The target was the phage gp6-like head-tail connector protein.

Target sequence: MSLVSIEEARMHLRVDSSDDDPWFVTWIPAVESAVFTWLKDSWRAYEPSGDVDSAGNPIPAEDSNGDPIPSYAVKAAVLVELAQQYRYRDGSDAGAVPAHWGHGYVLGAGATSLLSGLRKSTVR

Starting minibinder sequence: DDDEEIRDLSDEDLDLAIDALEFLIMLAENPEEVDESSRRFAEKSYDRLVDAYNRAVAERERRRAAAQ

Backbone model:
């Protein structure tokens, strides 16, 4: 499930061509997977609706298409991480596709600092 | 302390966070610029985006004042 679109990522980084789309196709899913792993509970990635299901799990707010709306903090964290990775892509020893999820790639401090409030609180 | 997460950021990461929040605010104010899902994101997130942005900018100003 996508938290940030390639279009949003290109706009944020002021990339005005599709030449780097292969980079974004690789890194957006990698960063998003790391975010979901870091949060542990998938519902933390989304804006709350204010309701809970019968099991007591928070129900995410949904857009007009029925898709869950990403949390602002999660979108910001993904964008921060992408900006950091994109800025240093030429000099990065980690320029290859990240290792298998949960073990080889670790979010930077910028992203995790933004996410920390979501782990500490179950109410938004 | 609500600002503890922001205070742990390096100067570089704080600037990146401010840039990301500013961008998300811009999307929230101009939903036609990207896609339909951005409009719904804006409806749910705008006030919290602005609050987070203001807190991050306040921290950057605090650091700048302390450096003087």
């Amino acid at each position: 499930m996508s938290l940030v679109s390639i279009e949003e990522a290109r706009m944020h980084l002021r990339v005005d061509s599709s030449d780097d789309d292969p980079w974004f196709v690789t890194w957006i899913p990698a960063v998003e997977s790391a975010v979901f792993t870091w949060l542990k509970d998938s519902w933390r990635a989304y804006e709350p609706s204010g309701d809970v299901d019968s099991a007591g799990n928070p129900i995410p707010a949904e857009d007009s298409n029925g898709d869950p709306i990403p949390s602002y903090a999660v979108k910001a964290a993904v964008l921060v991480e992408l900006a950091q990775q994109y800025r240093y892509r030429d000099g990065s020893d980690a320029g290859a596709v990240p290792a298998h999820w949960g073990h080889g790639y670790v979010l930077g401090a910028g992203a995790t600092s933004l996410l920390s409030g979501l782990r500490k609180s179950t109410v938004r | 302390d609500d600002d503890e997460e922001i205070r742990d950021l390096s100067d570089e990461d704080l600037d990146l966070a401010i840039d990301a929040l500013e961008f998300l605010i811009m999307l929230a104010e101009n939903p036609e610029e990207v896609d339909e899902s951005s409009r719904r994101f804006a409806e749910k997130s705008y006030d919290r985006l602005v609050d987070a942005y203001n807190r991050a900018v306040a921290e950057r100003e605090r650091r700048r004042a302390a450096a003087q």

All structures and changes in binding were computed, not measured.

## Round 1: Ser45Tyr

Binder Ser45, in helix 3, only grazed target Glu47 and Tyr72. Here Ser45Tyr sharply lowered predicted binding. The variant could not be placed reliably on the target, perhaps because the ring was too bulky for this site.

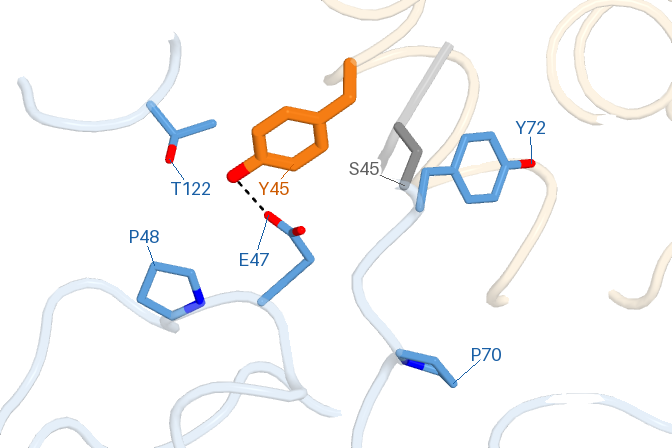
Ser45Tyr near target Glu47, Pro70 and Tyr72, with the old side chain gray, the new one orange and target residues blue. Each close-up shows one of several predicted models, with close polar atoms joined by dashes; some don't hold up in repeat predictions, and the text doesn't count them.

## Round 2: Asp8Phe + Asp19Asn + Leu24Ser

In the binder, Asp8 of helix 1 had no steady partner, while in helix 2 Asp19 brushed target His12 and Leu24 lay against target Lys75, Ala76 and Leu79. With these edits, the modelled binder appeared to bind far less tightly. No dependable arrangement emerged. Losing the leucine's hydrophobic packing was a plausible cause, although the edits were not separated.

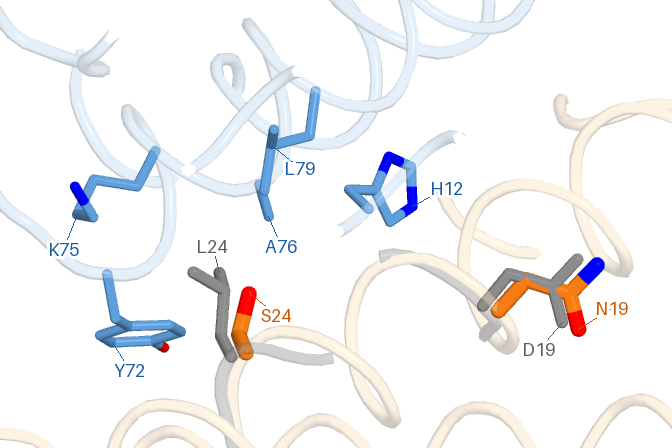
Leu24Ser and Asp19Asn superimposed on the earlier design's pose, near target His12, Lys75, Ala76 and Leu79.

## Round 3: Phe23Tyr

Binder Phe23, in helix 2, nestled among target Glu8, Met11, His12 and Leu79. Taken alone, Phe23Tyr was predicted to bind much less tightly than the working design, still the starting sequence. Its placement was uncertain. Since tyrosine adds only a hydroxyl, the site probably lacked room or a hydrogen-bonding partner for that group.

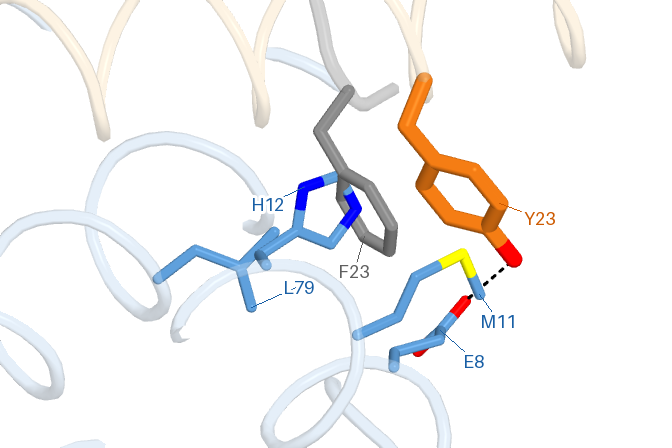
Phe23Tyr among target Glu8, Met11, His12 and Leu79.

## Round 4: Asp13Thr

Binder Asp13, in helix 2, touched target Gly110 and hydrogen-bonded to its backbone. When Asp13Thr was introduced, the predicted complex was weaker. Threonine kept the contact but lost the hydrogen bond, suggesting that the carboxylate was the better acceptor for this backbone site.

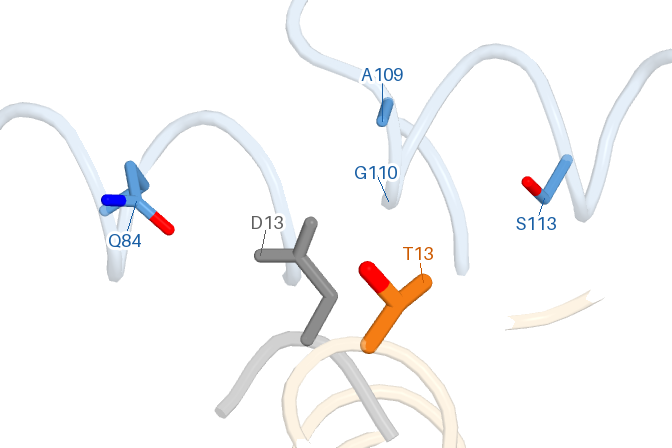
Asp13Thr beside target Ala109, Gly110 and Ser113.

## Round 5: Asp19Leu + Ala52Glu

Binder Asp19 scarcely reached target His12, and binder Ala52, in helix 3, rested on target Tyr72. In short, the prediction for this pair was worse binding. No trustworthy contacts were available to explain it, though a charged glutamate may have suited the aromatic surface less than a methyl group did.

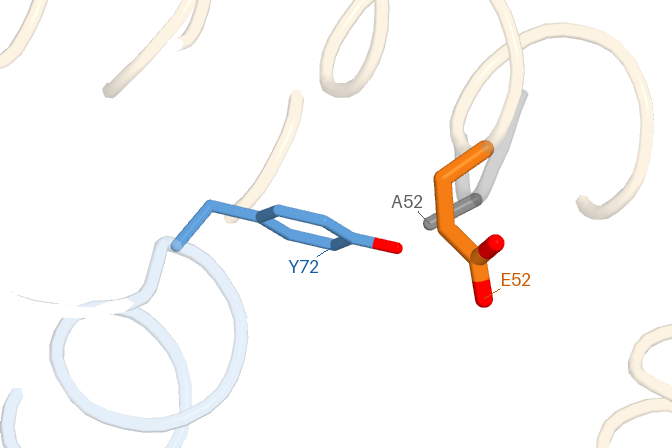
Ala52Glu beside target Tyr72.

## Round 6: Ser45Arg

Arginine replaced binder Ser45, at the fringe of target Glu47 and Tyr72. In this mutant, computed binding was greatly diminished. The binder found no clear position despite the prospect of a salt bridge to the glutamate. As with tyrosine, size seemed the likely obstacle.

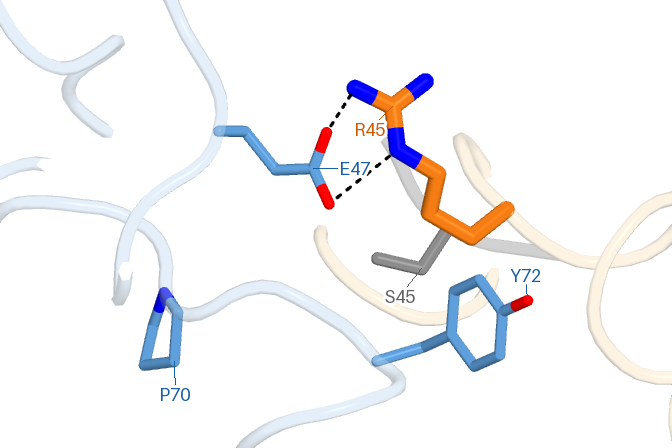
Ser45Arg near target Glu47, Pro70 and Tyr72.

## Round 7: Lys44Leu

Binder Lys44, in helix 3, leaned on target Ile69. Here Lys44Leu raised predicted binding, and the edit entered the working design. Leucine retained that contact and also reached target Glu47, while binder Ser37 came against target Asp63. A branched hydrocarbon probably complemented the isoleucine better than a flexible, charged lysine.

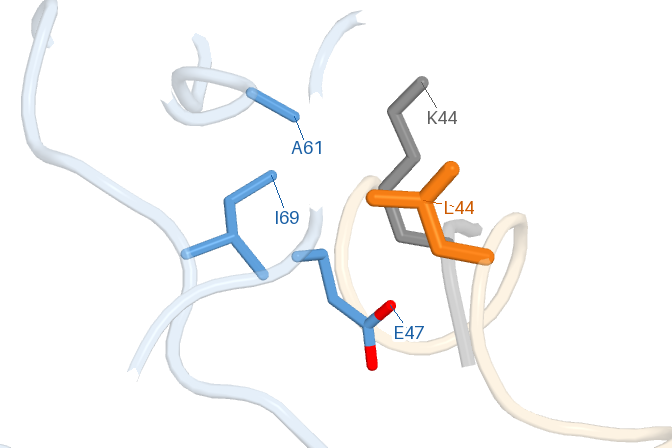
Lys44Leu near target Glu47, Ala61 and Ile69.

## Round 8: Leu16Asp + Leu21Tyr + Arg40Asp

In binder helix 2, Leu16 met target Val80 and Gln84, and Leu21 grazed target Ala76. In helix 3, Arg40 touched target Asp63 and Ile69. With these edits, the modelled binder appeared to bind more tightly, and all were carried forward.

Binder Asp16 stayed against target Val80 and formed a salt bridge with target Arg87. The new tyrosine settled on target Ala76, and binder Asp40 touched target Asp63 while hydrogen-bonding to the backbone of target Ser64. Binder Glu12 also regained its hydrogen bond to target Tyr88. The new charge pair may have helped, but no edit could be credited individually.

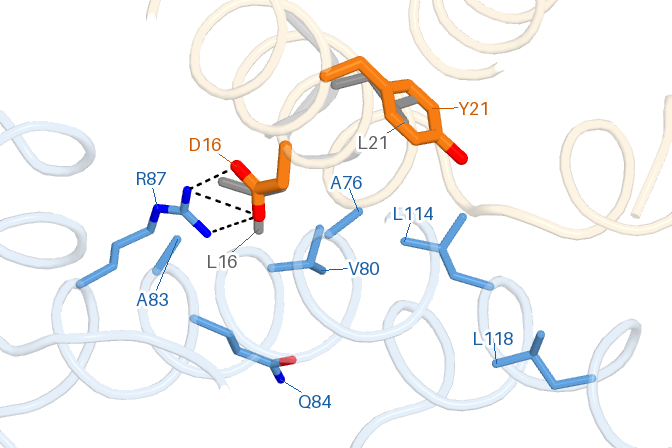
Leu16Asp and Leu21Tyr near target Ala76, Val80, Gln84 and Arg87.

## Round 9: Leu9Gly + Phe23Met

Leu9, in a binder loop, covered target Gly110 and Ser113, while binder Phe23 occupied the site around target Met11 and Leu79. This variant was expected to bind less tightly than the working design. Glycine only skimmed target Ala109 and Ser113, whereas methionine kept all the ring's partners. Binder Leu27 shifted from target Glu8 to Met11, and binder Glu5 lost its hydrogen bond to the backbone of target Gly117. A looser loop or the missing flat ring could each have been responsible.

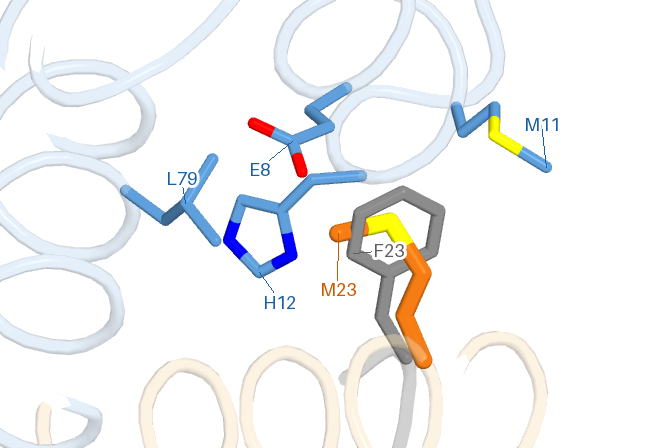
Phe23Met among target Glu8, Met11, His12 and Leu79.

## Round 10: Tyr21Val + Phe23Lys

Binder Tyr21 rested on target Ala76, and binder Phe23 on target Glu8, Met11, His12 and Leu79. When both edits were introduced, the predicted complex was far weaker. Its geometry was unresolved. Burying a charge in the ring's place was probably costly, and the shorter valine may have added to the loss.

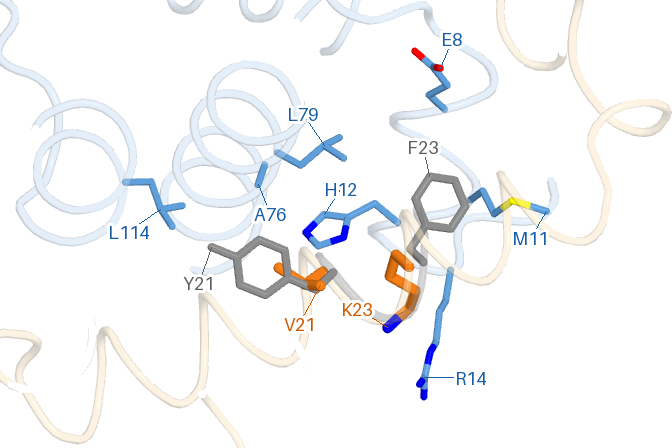
Phe23Lys and Tyr21Val near target Met11, His12, Ala76 and Leu79.

## Round 11: Leu9Glu + Tyr21Phe + Arg48Ile

Binder Leu9 contacted target Gly110 and Ser113, and binder Tyr21 met target Ala76. Arg48, in binder helix 3, formed a salt bridge with target Glu47 and lay along target Tyr72. Put briefly, much worse binding was predicted. The variant had no reliable placement. Isoleucine could not preserve the salt bridge and glutamate put a charge into a packing position, either of which might have mattered.

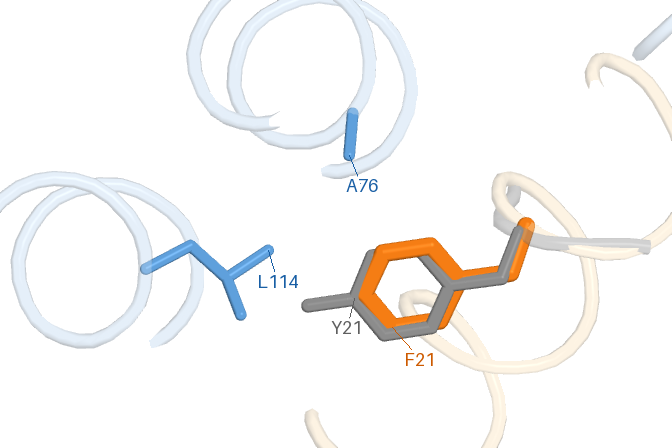
Tyr21Phe superimposed on the earlier design's pose, near target Ala76 and Leu114.

## Round 12: Asp13Ser + Ala17Ile + Leu24Gln

Along binder helix 2, Asp13 hydrogen-bonded to target Gly110, Ala17 touched target Leu114, and Leu24 met target Lys75, Ala76 and Leu79. In this mutant, computed binding was diminished.

Serine lost the hydrogen bond, isoleucine additionally reached target Val80, and glutamine exchanged the leucine's packing for a hydrogen bond to the backbone of target Tyr72. Among other shifts, binder Ser45 gained a hydrogen bond to target Glu47, while binder Leu27 left target Glu8. The new contacts apparently did not repay those surrendered.

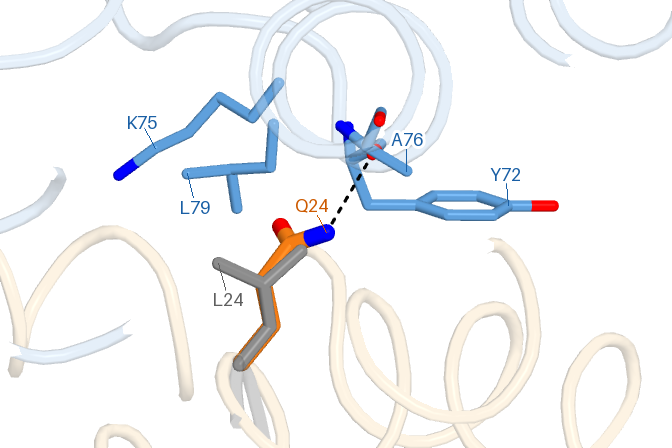
Leu24Gln near target Tyr72, Lys75, Ala76 and Leu79.

## Round 13: Leu24Lys

Binder Leu24, seated against target Lys75, Ala76 and Leu79, was next changed on its own. Here Leu24Lys lowered predicted binding steeply. No credible pose remained. A positive charge on this largely nonpolar patch, beside a target lysine, was probably unfavorable, consistent with the variants carrying serine or glutamine here.

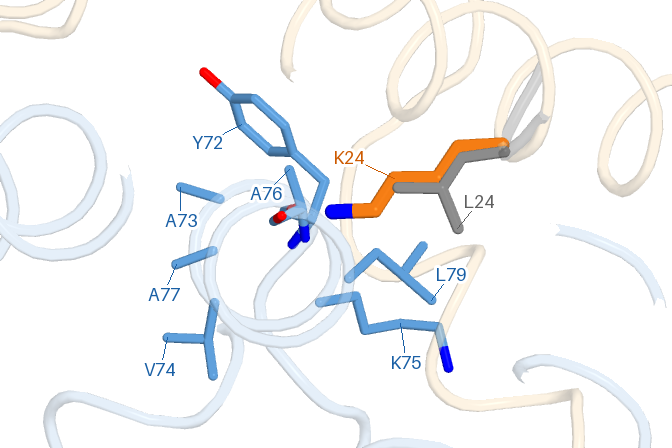
Leu24Lys superimposed on the earlier design's pose, near target Lys75, Ala76 and Leu79.

## Round 14: Ala17Ile + Phe23Lys

Binder Ala17 adjoined target Leu114, and binder Phe23 spanned target Glu8, Met11, His12 and Leu79. With these edits, the modelled binder appeared to bind less tightly. Lysine kept only target His12 and approached the like charge of target Arg14. Isoleucine added contact with target Gly110, but binder Glu5 and Asp13 lost their hydrogen bonds to the target backbone. Lost ring packing and repulsion offered a likely explanation, although isoleucine may have contributed.

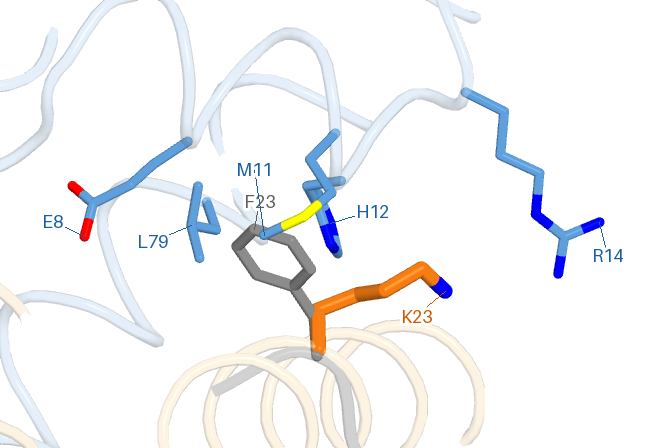
Phe23Lys near target Met11, His12, Arg14 and Leu79.

## Round 15: Asp16Ile + Leu27Tyr + Leu44Tyr

Binder Asp16 touched target Val80 and paired with target Arg87. Binder Leu27, in helix 2, met target Glu8, and binder Leu44 met target Glu47 and Ile69. Taken as a whole, the variant was predicted to bind far less tightly than the working design.

Isoleucine lay against target Val80, Ala83 and Gln84 without the salt bridge. Both tyrosines kept their predecessors' partners, with binder Tyr44 adding target Ala61. Binder Ala20 moved from target Ala76 to His12, and binder Ala17 left target Leu114. The lost charge pair and an apparent shift of helix 2 may have outweighed the added packing.

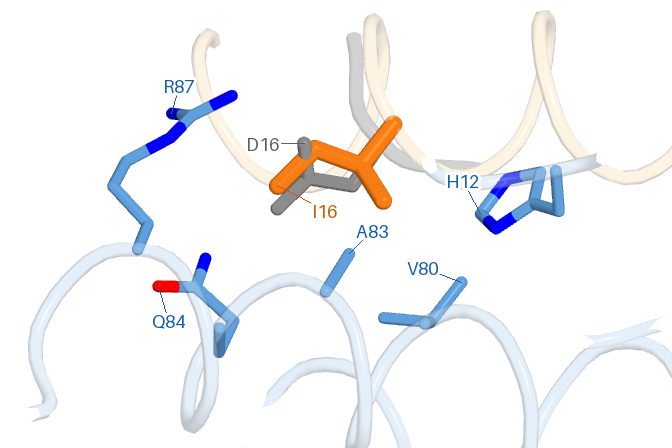
Asp16Ile near target Val80, Ala83, Gln84 and Arg87.

## Round 16: Glu5Tyr + Asp40Lys

Binder Glu5, in helix 1, hydrogen-bonded to the backbone of target Gly117. Binder Asp40 did likewise with target Ser64 and touched target Asp63. When the edits were introduced, the predicted complex was tighter, and both joined the working design.

Both hydrogen bonds disappeared, as tyrosine lay across target Ser113 and Leu114 and lysine against target Ile69. The gain could have come from burial of the ring, from removing a negative charge beside target Asp63, or from both.

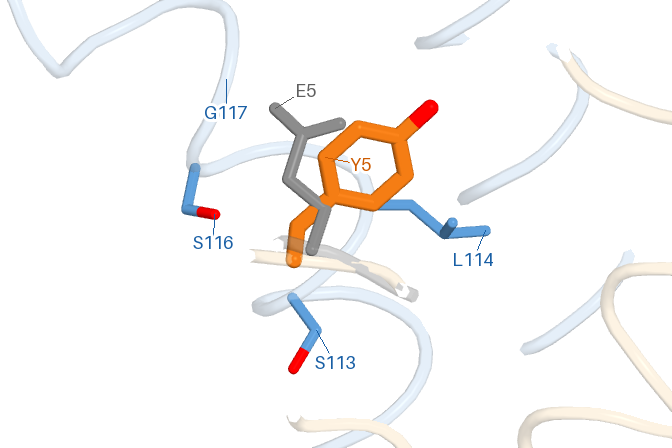
Glu5Tyr near target Ser113, Leu114, Ser116 and Gly117.

## Round 17: Ser45Tyr

Binder Ser45, still in marginal contact with target Glu47 and Tyr72, was changed to tyrosine in the updated working design. In brief, worse binding was predicted. This time the ring could be placed, touching target Glu47, Ser71 and Tyr72 and hydrogen-bonding to the glutamate, while binder Leu27 lost target Glu8. The local contacts did not explain the decline, though accommodating the ring may have disturbed the fit elsewhere.

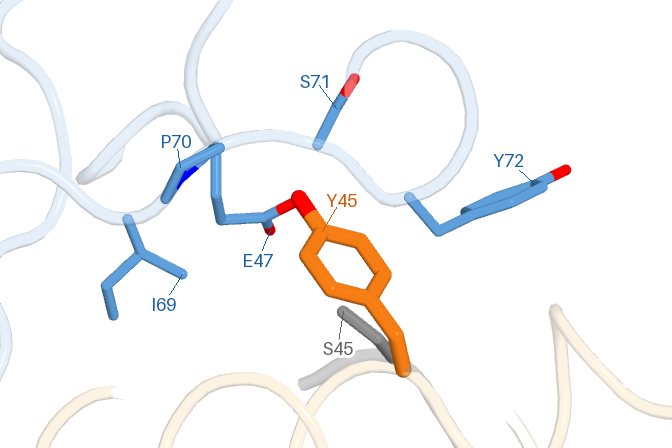
Ser45Tyr near target Glu47, Ser71 and Tyr72.

## The resulting design and the target's preferences

The best design was that of round 16. It differed from the start by Glu5Tyr + Leu16Asp + Leu21Tyr + Arg40Lys + Lys44Leu and was predicted to bind far better, with a confidently modelled interface.

Final sequence: DDDEYIRDLSDEDLDDAIDAYEFLIMLAENPEEVDESSRKFAELSYDRLVDAYNRAVAERERRRAAAQ

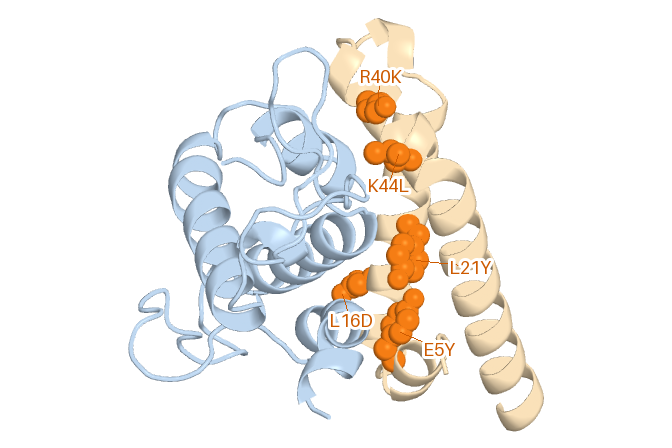
The final complex, with the target pale blue, the binder pale orange and side chains differing from the start as orange spheres.

The predictions favored a hydrophobic center on binder helix 2, with Phe23 against target Glu8, Met11, His12 and Leu79, and Leu24 against target Lys75, Ala76 and Leu79. Earlier in that helix they favored acidic side chains, with Asp13 bonded to the backbone of target Gly110 and, on the evidence of combined edits only, Asp16 joining Glu12 at target Arg87.

On binder helix 3, they favored leucine over lysine at position 44, beside target Ile69, and a small residue at 45. Binder Phe41, Arg48 and Leu49 surrounded target Tyr72, with the arginine also pairing with target Glu47, though none was tested alone. Support for binder Tyr5, Leu9 and Tyr21 as peripheral packing residues came only from combined edits, and improved variants carried either charge at position 40.

The changes to avoid, by these predictions, were a hydroxyl or positive charge at binder position 23, polar residues at 24, bulk at 45 and loss of the hydrogen bond at 13.